Biochemist: What surface does the binder cover on this target, a plasmid stabilization system protein from Pseudomonadota?

Structural biologist: A mostly helical face with a neighbouring strand, mixing charged and hydrophobic side chains. All structures and binding outcomes here are computed, with no experiment behind them.

Biochemist: The binder is a nanobody, and both chains are numbered sequentially, without an antibody scheme.

The target sequence is MRLLWRPSAEEDRRAIFLYIATDNIAAAEALDDRIASCARQLLDFPGSGREGRISNTRELVIPGTRYLIVYSASQETTEIIRVLHTAQKWPPDEDSPEN

The starting nanobody is QVQLVESGGGLVQVGGSLRLSCVVSGSIDTYDSMGWYRQAPGKRREMVADISNSGNPIYAGSVKGRFTISRDNAKKTSYLQMNNVKPEDTGVYYCRLFGDGGYWGQGTQVTVSS

Computed backbone of the complex, before any changes:
């Protein structure tokens, strides 16, 4: 089983880290360690998240945080799609899908 | 095991230029980004610049247009070119490798004098 990070998820990790690090580098590091650890758990337990809001995805709330991982698990690959604050709009803006 | 070593720090006059380097030893996966952070005395550490594995940079507003981040993946090295430096650029500059388990370098001092 391989763990892959979609570029969008890597950008989310960078953005989250930079946001937290403005006030507290140690807290930013701790959260990023939790994100990475939870993603690695999905290699062993790909079904531990809930069925996602987008077809063929799953969502895992990171324990003790306000963040969740959006991922897909296929054949031999777990792909991390996004890392989102639970208050963020997901899926993307409804005005976009019509067009 | 991954280790990061910064170099290039030192004394520079206001308006001058300085180039920092960060060499990474050990394995780097393709999604790792490389970043530069700084900490001035009495202030919190702040992001200066970050460059993704594919070469897409992000800059703090305070340095945009003056600093350029780059990387050479073959040499496992990140560079921070500091131009038109200001007194507020004084601080310890840290390299950070972002990816599975973040890593920090030990830091290199940059001092901007008038």
């Amino acid at each position: 089983m391989r763990l892959l990070w979609r570029p969008s998820a890597e950008e989310d990790r960078r953005a989250i880290f930079l946001y937290i690090a403005t006030d507290n580098i140690a807290a930013a590091e701790a959260l990023d360690d939790r994100i990475a650890s939870c993603a690695r758990q999905l290699l062993d337990f790909p079904g531990s998240g809930r069925e996602g809001r987008i077809s063929n995805t799953r969502e895992l709330v990171i324990p003790g945080t306000r963040y969740l991982i959006v991922y897909s698990a296929s054949q031999e690959t777990t792909e991390i799609i996004r890392v989102l604050h639970t208050a963020q709009k997901w899926p993307p803006d409804e005005d976009s899908p019509e067009n | 095991q991954v280790q990061l070593v910064e170099s290039g720090g030192g004394l520079v006059q206001v308006g001058g230029s300085l180039r920092l380097s960060c060499v990474v030893s050990g394995s780097i996966d393709t999604y790792d980004s490389m970043g530069w952070y700084r900490q001035a005395p009495g202030k919190r550490r702040e992001m200066v610049a970050d460059i993704s594995n594919s070469g897409n940079p992000i800059y703090a507003g305070s340095v945009k247009g003056r600093f350029t981040i780059s990387r050479d993946n073959a040499k496992k090295t990140s560079y921070l070119q500091m131009n038109n430096v200001k007194p507020e650029d004084t601080g310890v500059y840290y390299c950070r490798l972002f990816g599975d388990g973040g890593y920090w370098g030990q830091g290199t001092q940059v001092t901007v004098s008038s």

What does R96F/F98S in CDR3 do?

Structural biologist: It ranks lower, with no reliable placement on the target. Originally, binder Arg96 and Phe98 both lie against target Phe17, and Phe98 also meets Arg13, Arg14 and Asp32. Serine probably cannot fill that space, though either replacement could be responsible.

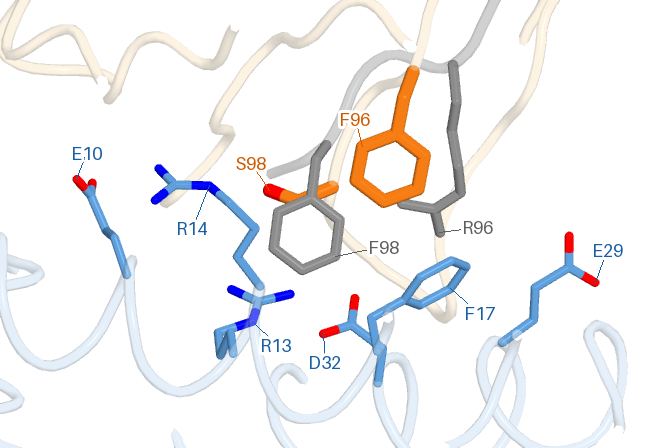
R96F/F98S near target Arg13, Arg14, Phe17 and Asp32, with old side chains gray, new ones orange and target residues blue. Dashes in these pictures mark polar contacts in a single prediction; the text goes by what most predictions agree on, which may be fewer bonds.

Biochemist: And D50E/F98E, in CDR2 and CDR3?

Structural biologist: Predicted affinity falls, and the binding mode becomes uncertain. Binder Asp50 forms a salt bridge with target Arg14, which a longer acid may fit differently. Glutamate at 98 would put negative charge near target Phe17 and Asp32, plausibly a poor substitute for a ring.

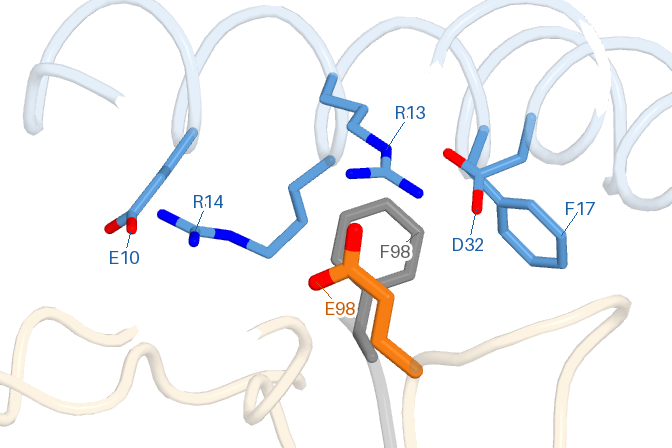
F98E with target Arg13, Arg14, Phe17 and Asp32.

Biochemist: How does Y31S/R96D fare?

Structural biologist: It is a predicted loss, without a dependable pose. In CDR1, binder Tyr31 rests against target Trp5 and Glu10, and serine offers much less surface. Aspartate at 96 reverses the charge and may be too short to cover target Phe17.

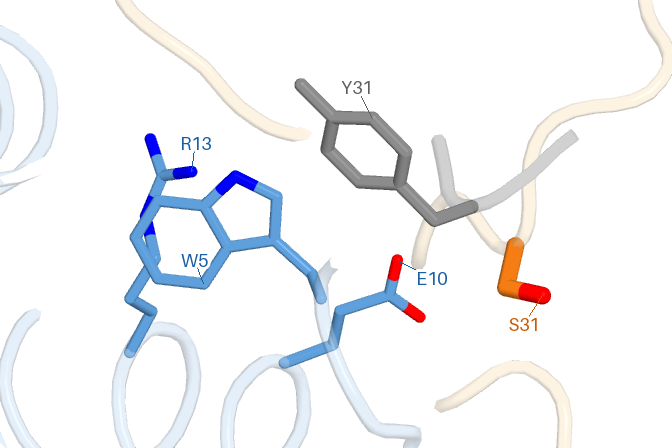
Y31S with target Trp5, Glu10 and Arg13.

Biochemist: What about Y31S/D50A?

Structural biologist: This design ranks lower and has no convincing docked position. Besides losing the binder's Tyr31 ring, it removes the acid paired with target Arg14. The two effects cannot be separated.

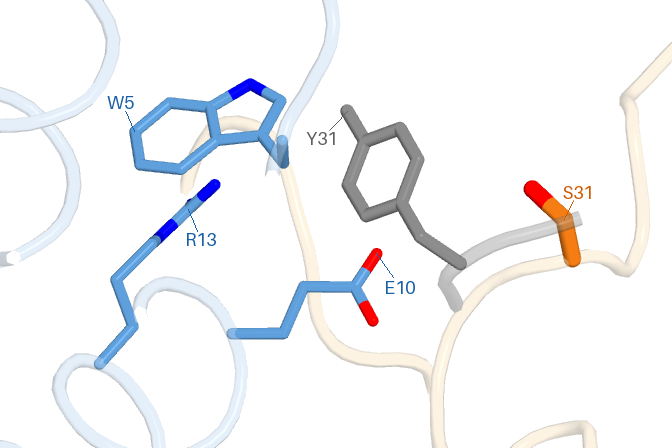
Y31S, laid onto the earlier design's pose, with target Trp5, Glu10 and Arg13.

Biochemist: What happens with S33L/S52T, in CDR1 and CDR2?

Structural biologist: Predicted affinity rises sharply, making this the working design. Binder Ser33 only grazes target Arg14, whereas leucine settles against it, probably using the arginine's nonpolar stem. Position 52, now threonine, trades Arg14 for target Glu10.

Elsewhere, binder Thr30 takes over target Trp5 from Tyr31, which also leaves Glu10, and binder Phe98 leaves Arg14. Binder Arg96 gains a salt bridge to target Asp32, while the binder's own Asp32 comes near the like-charged Glu10.

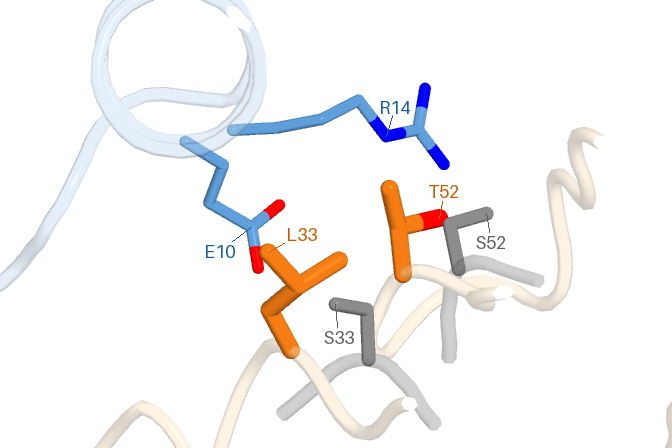
S33L/S52T with target Glu10 and Arg14.

Biochemist: From there, what does L33I/D50E do?

Structural biologist: It ranks far lower. Binder Ile33 touches target Glu10 and Arg14, and Glu50 keeps the Arg14 salt bridge while reaching target Leu18. Binder Thr30 loses target Trp5, but the contacts hardly explain so large a drop.

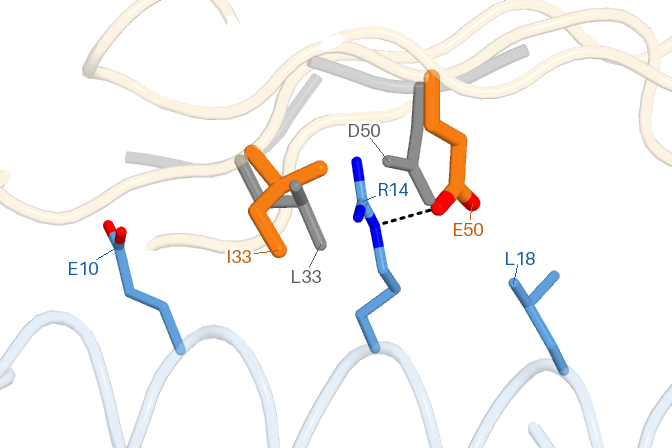
L33I/D50E with target Glu10, Arg14 and Leu18.

Biochemist: And T30Y/G101R, in CDR1 and CDR3?

Structural biologist: That is a predicted gain, and both replacements enter the working design. Binder Thr30 touches target Leu3 and Trp5; tyrosine keeps only Trp5, perhaps with better overlap between rings. Binder Arg101, like the glycine, just skims target Arg13, Asp33 and Ala36. Neither replacement can take sole credit.

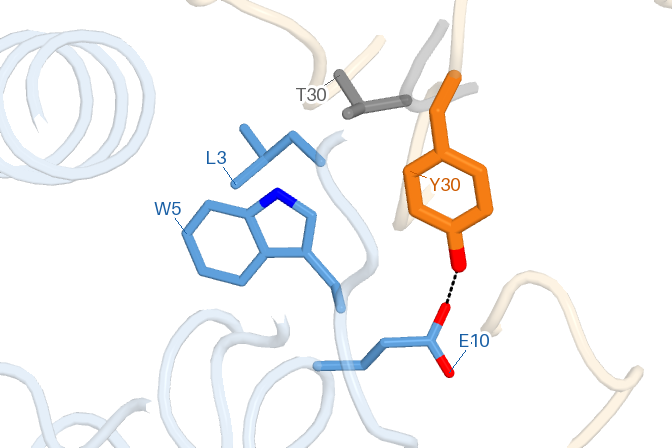
T30Y with target Leu3, Trp5 and Glu10.

Biochemist: How about N56S/F98W, in CDR2 and CDR3?

Structural biologist: The pair is expected to hurt. Binder Ser56 keeps the backbone hydrogen bond to target Arg14 but loses asparagine's bond to Glu11. Binder Trp98 retains target Phe17 while giving up Arg13 and Asp32, suggesting that the larger ring fits less well.

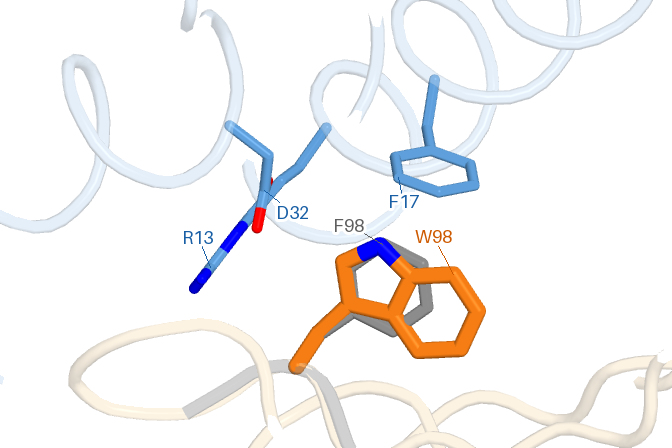
F98W with target Arg13, Phe17 and Asp32.

Biochemist: What comes of R96S/R101K?

Structural biologist: A large predicted loss, with no settled pose. Binder Arg96 both covers target Phe17 and pairs with target Asp32, and serine has neither the reach nor the charge. Lysine preserves the charge at the peripheral position 101, so 96 seems the likelier cause.

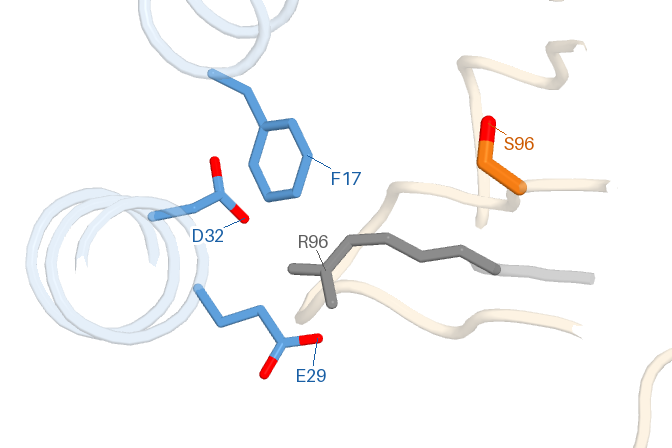
R96S with target Phe17, Glu29 and Asp32.

Biochemist: And D50W/R101H?

Structural biologist: Predicted affinity falls steeply, and the complex is poorly defined. Tryptophan at binder position 50 cannot form the salt bridge to target Arg14 and may crowd it. Histidine at 101 alters only a marginal contact, though it could contribute.

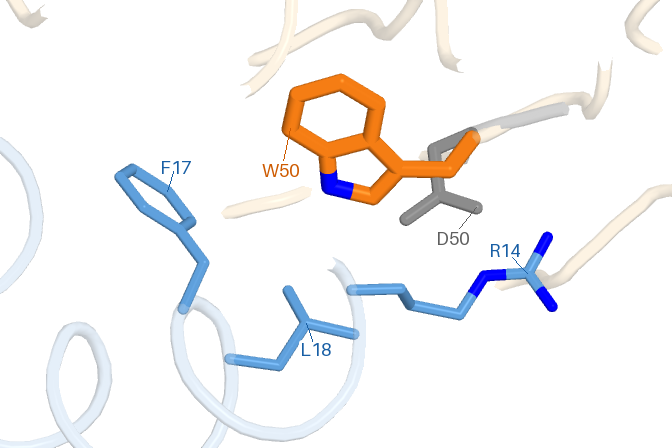
D50W, laid onto the earlier design's pose, with target Arg14, Phe17 and Leu18.

Biochemist: Where does N56F/R96K rank?

Structural biologist: Far lower, with no trustworthy placement. Phenylalanine cannot make binder Asn56's side-chain hydrogen bond to target Glu11. Lysine at 96 stays positive but lacks arginine's flat guanidinium group, which may suit lying against target Phe17 while engaging Asp32.

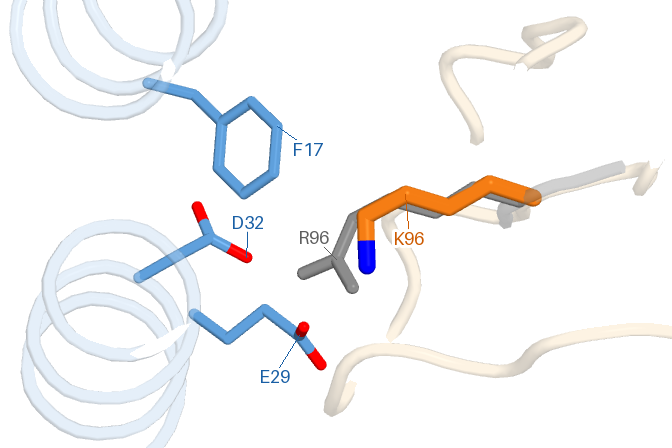
R96K with target Phe17, Glu29 and Asp32.

Biochemist: What does Y30N/D50N do?

Structural biologist: It brings a large predicted loss, and the pose shifts. Binder Asn30 gives up target Trp5 and only brushes Glu10, while neutral Asn50 leaves target Arg14 for Leu18. Binder Tyr37 loses target Phe17, and Arg96 gains a salt bridge to target Glu29. Removing two anchors plausibly lets the nanobody slide.

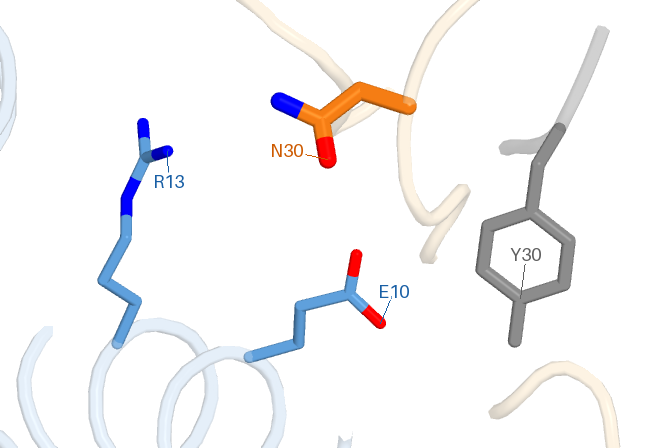
Y30N with target Glu10 and Arg13, the old binder laid onto the new pose.

Biochemist: And T52R/R96H?

Structural biologist: This is expected to hurt badly, and no clear binding mode emerges. Binder Thr52 sits against target Glu10; arginine might complement that acid, but could be too bulky and repel target Arg14. Histidine at 96, shorter and mostly neutral, is unlikely to preserve the bridge to target Asp32.

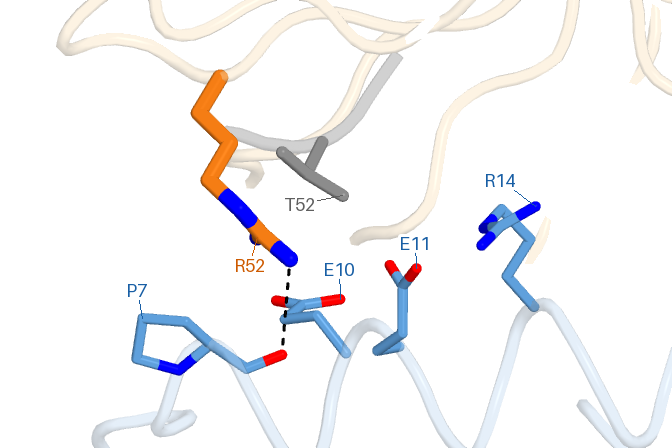
T52R with target Pro7, Glu10, Glu11 and Arg14.

Biochemist: What about I51V/P57A in CDR2?

Structural biologist: The ranking is essentially unchanged, so the working design stays. Both binder positions have only glancing contact with target Arg14, before and after. Binder Asn56 loses its hydrogen bond to target Glu11, suggesting that bond is dispensable.

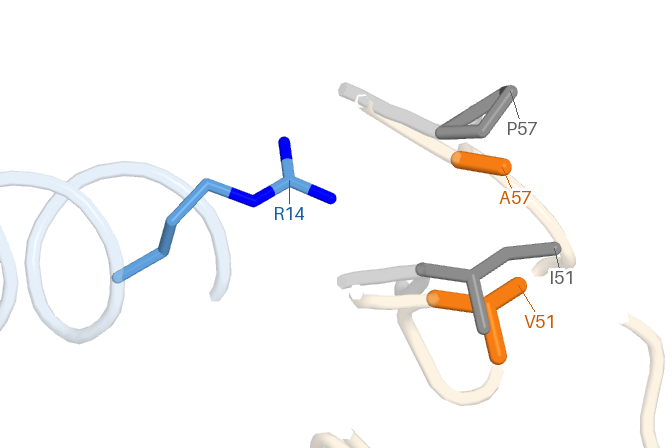
I51V/P57A with target Arg14.

Biochemist: How does L33S/R101D fare?

Structural biologist: It ranks much lower and cannot be placed reliably. Returning binder position 33 to serine removes the leucine surface that meets target Arg14. Aspartate at 101 might also be repelled by target Asp33.

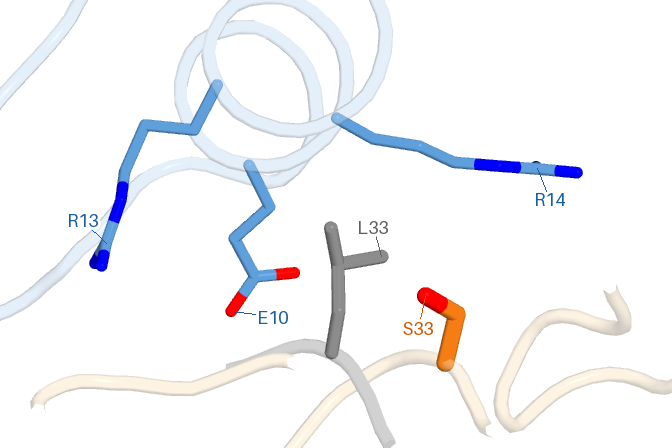
L33S with target Glu10, Arg13 and Arg14.

Biochemist: And D32G/N53S, in CDR1 and CDR2?

Structural biologist: That is a large predicted gain, and it becomes the working design. Binder Asp32 presses against target Glu10, acid against acid; glycine scarcely contacts it and presumably relieves the repulsion. Binder Ser53 keeps asparagine's backbone hydrogen bond to Glu10 and adds a side-chain bond. Binder Leu33 also gains a backbone bond to Glu10, while Asn56 loses its bond to target Glu11.

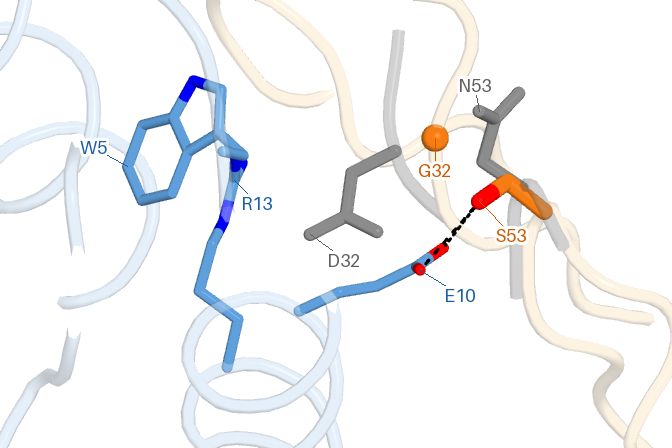
D32G/N53S with target Trp5, Glu10 and Arg13.

Biochemist: What does D29P/R96L do, in CDR1 and CDR3?

Structural biologist: Predicted affinity falls. Binder Asp29 has a salt bridge to target Arg40, whereas proline makes no lasting contact. Leucine at 96 loses the bridge to target Asp32 and hardly reaches Phe17. Binder Asn56 regains target Glu11 and Phe98 regains target Arg13, apparently without compensating.

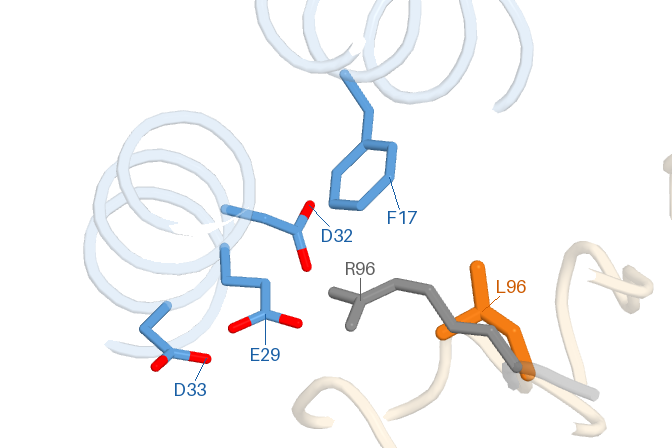
R96L with target Phe17, Glu29, Asp32 and Asp33.

Biochemist: And D50N/S53A?

Structural biologist: It ranks far lower. Binder Asn50 still lies against target Arg14 but forms no salt bridge, and Ala53 keeps only the backbone bond to target Glu10. Binder Asn56 recovers its bond to target Glu11. With shapes so similar, the missing charge and hydroxyl are the likely causes.

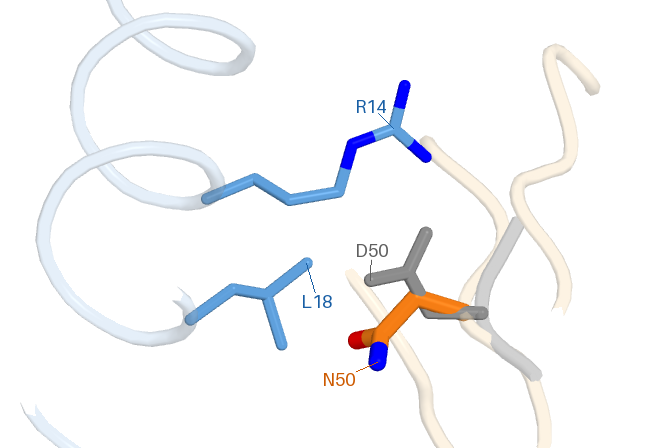
D50N with target Arg14 and Leu18.

Biochemist: Which design is best overall?

Structural biologist: The one carrying T30Y/D32G/S33L/S52T/N53S/G101R, which ranks far above the start and has a confidently predicted interface.

Its sequence is QVQLVESGGGLVQVGGSLRLSCVVSGSIDYYGLMGWYRQAPGKRREMVADITSSGNPIYAGSVKGRFTISRDNAKKTSYLQMNNVKPEDTGVYYCRLFGDRGYWGQGTQVTVSS

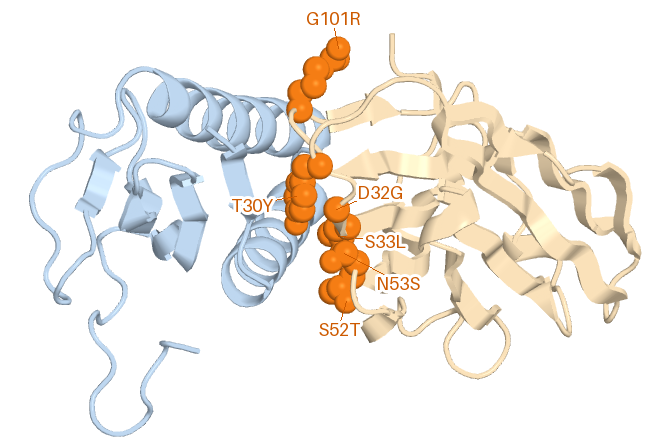
The whole final complex, with the target pale blue, the binder pale orange and side chains that differ from the start as orange spheres.

Biochemist: So what does this target want from a binder?

Structural biologist: Around target Arg14, the predictions favor a short acid at binder position 50 and leucine at 33. Target Phe17 is best served by binder Arg96 and Phe98, which also engage target Asp32. Near target Glu10, they favor small, uncharged binder residues: Gly32, Thr52 and hydrogen-bonding Ser53.

At the edges, binder Tyr30 covers target Trp5, and Asp29 and Asp100 pair with target Arg40. Binder framework residues Tyr37, Met47, Arg45 and Trp104 cover target Phe17, Leu18 and Ile25, though none is varied here.

Since replacements come in pairs, individual preferences remain inferences. The predictions argue against an acid at binder position 32, against shrinking Leu33, and against replacing Asp50, Arg96 or Phe98, even with close chemical relatives.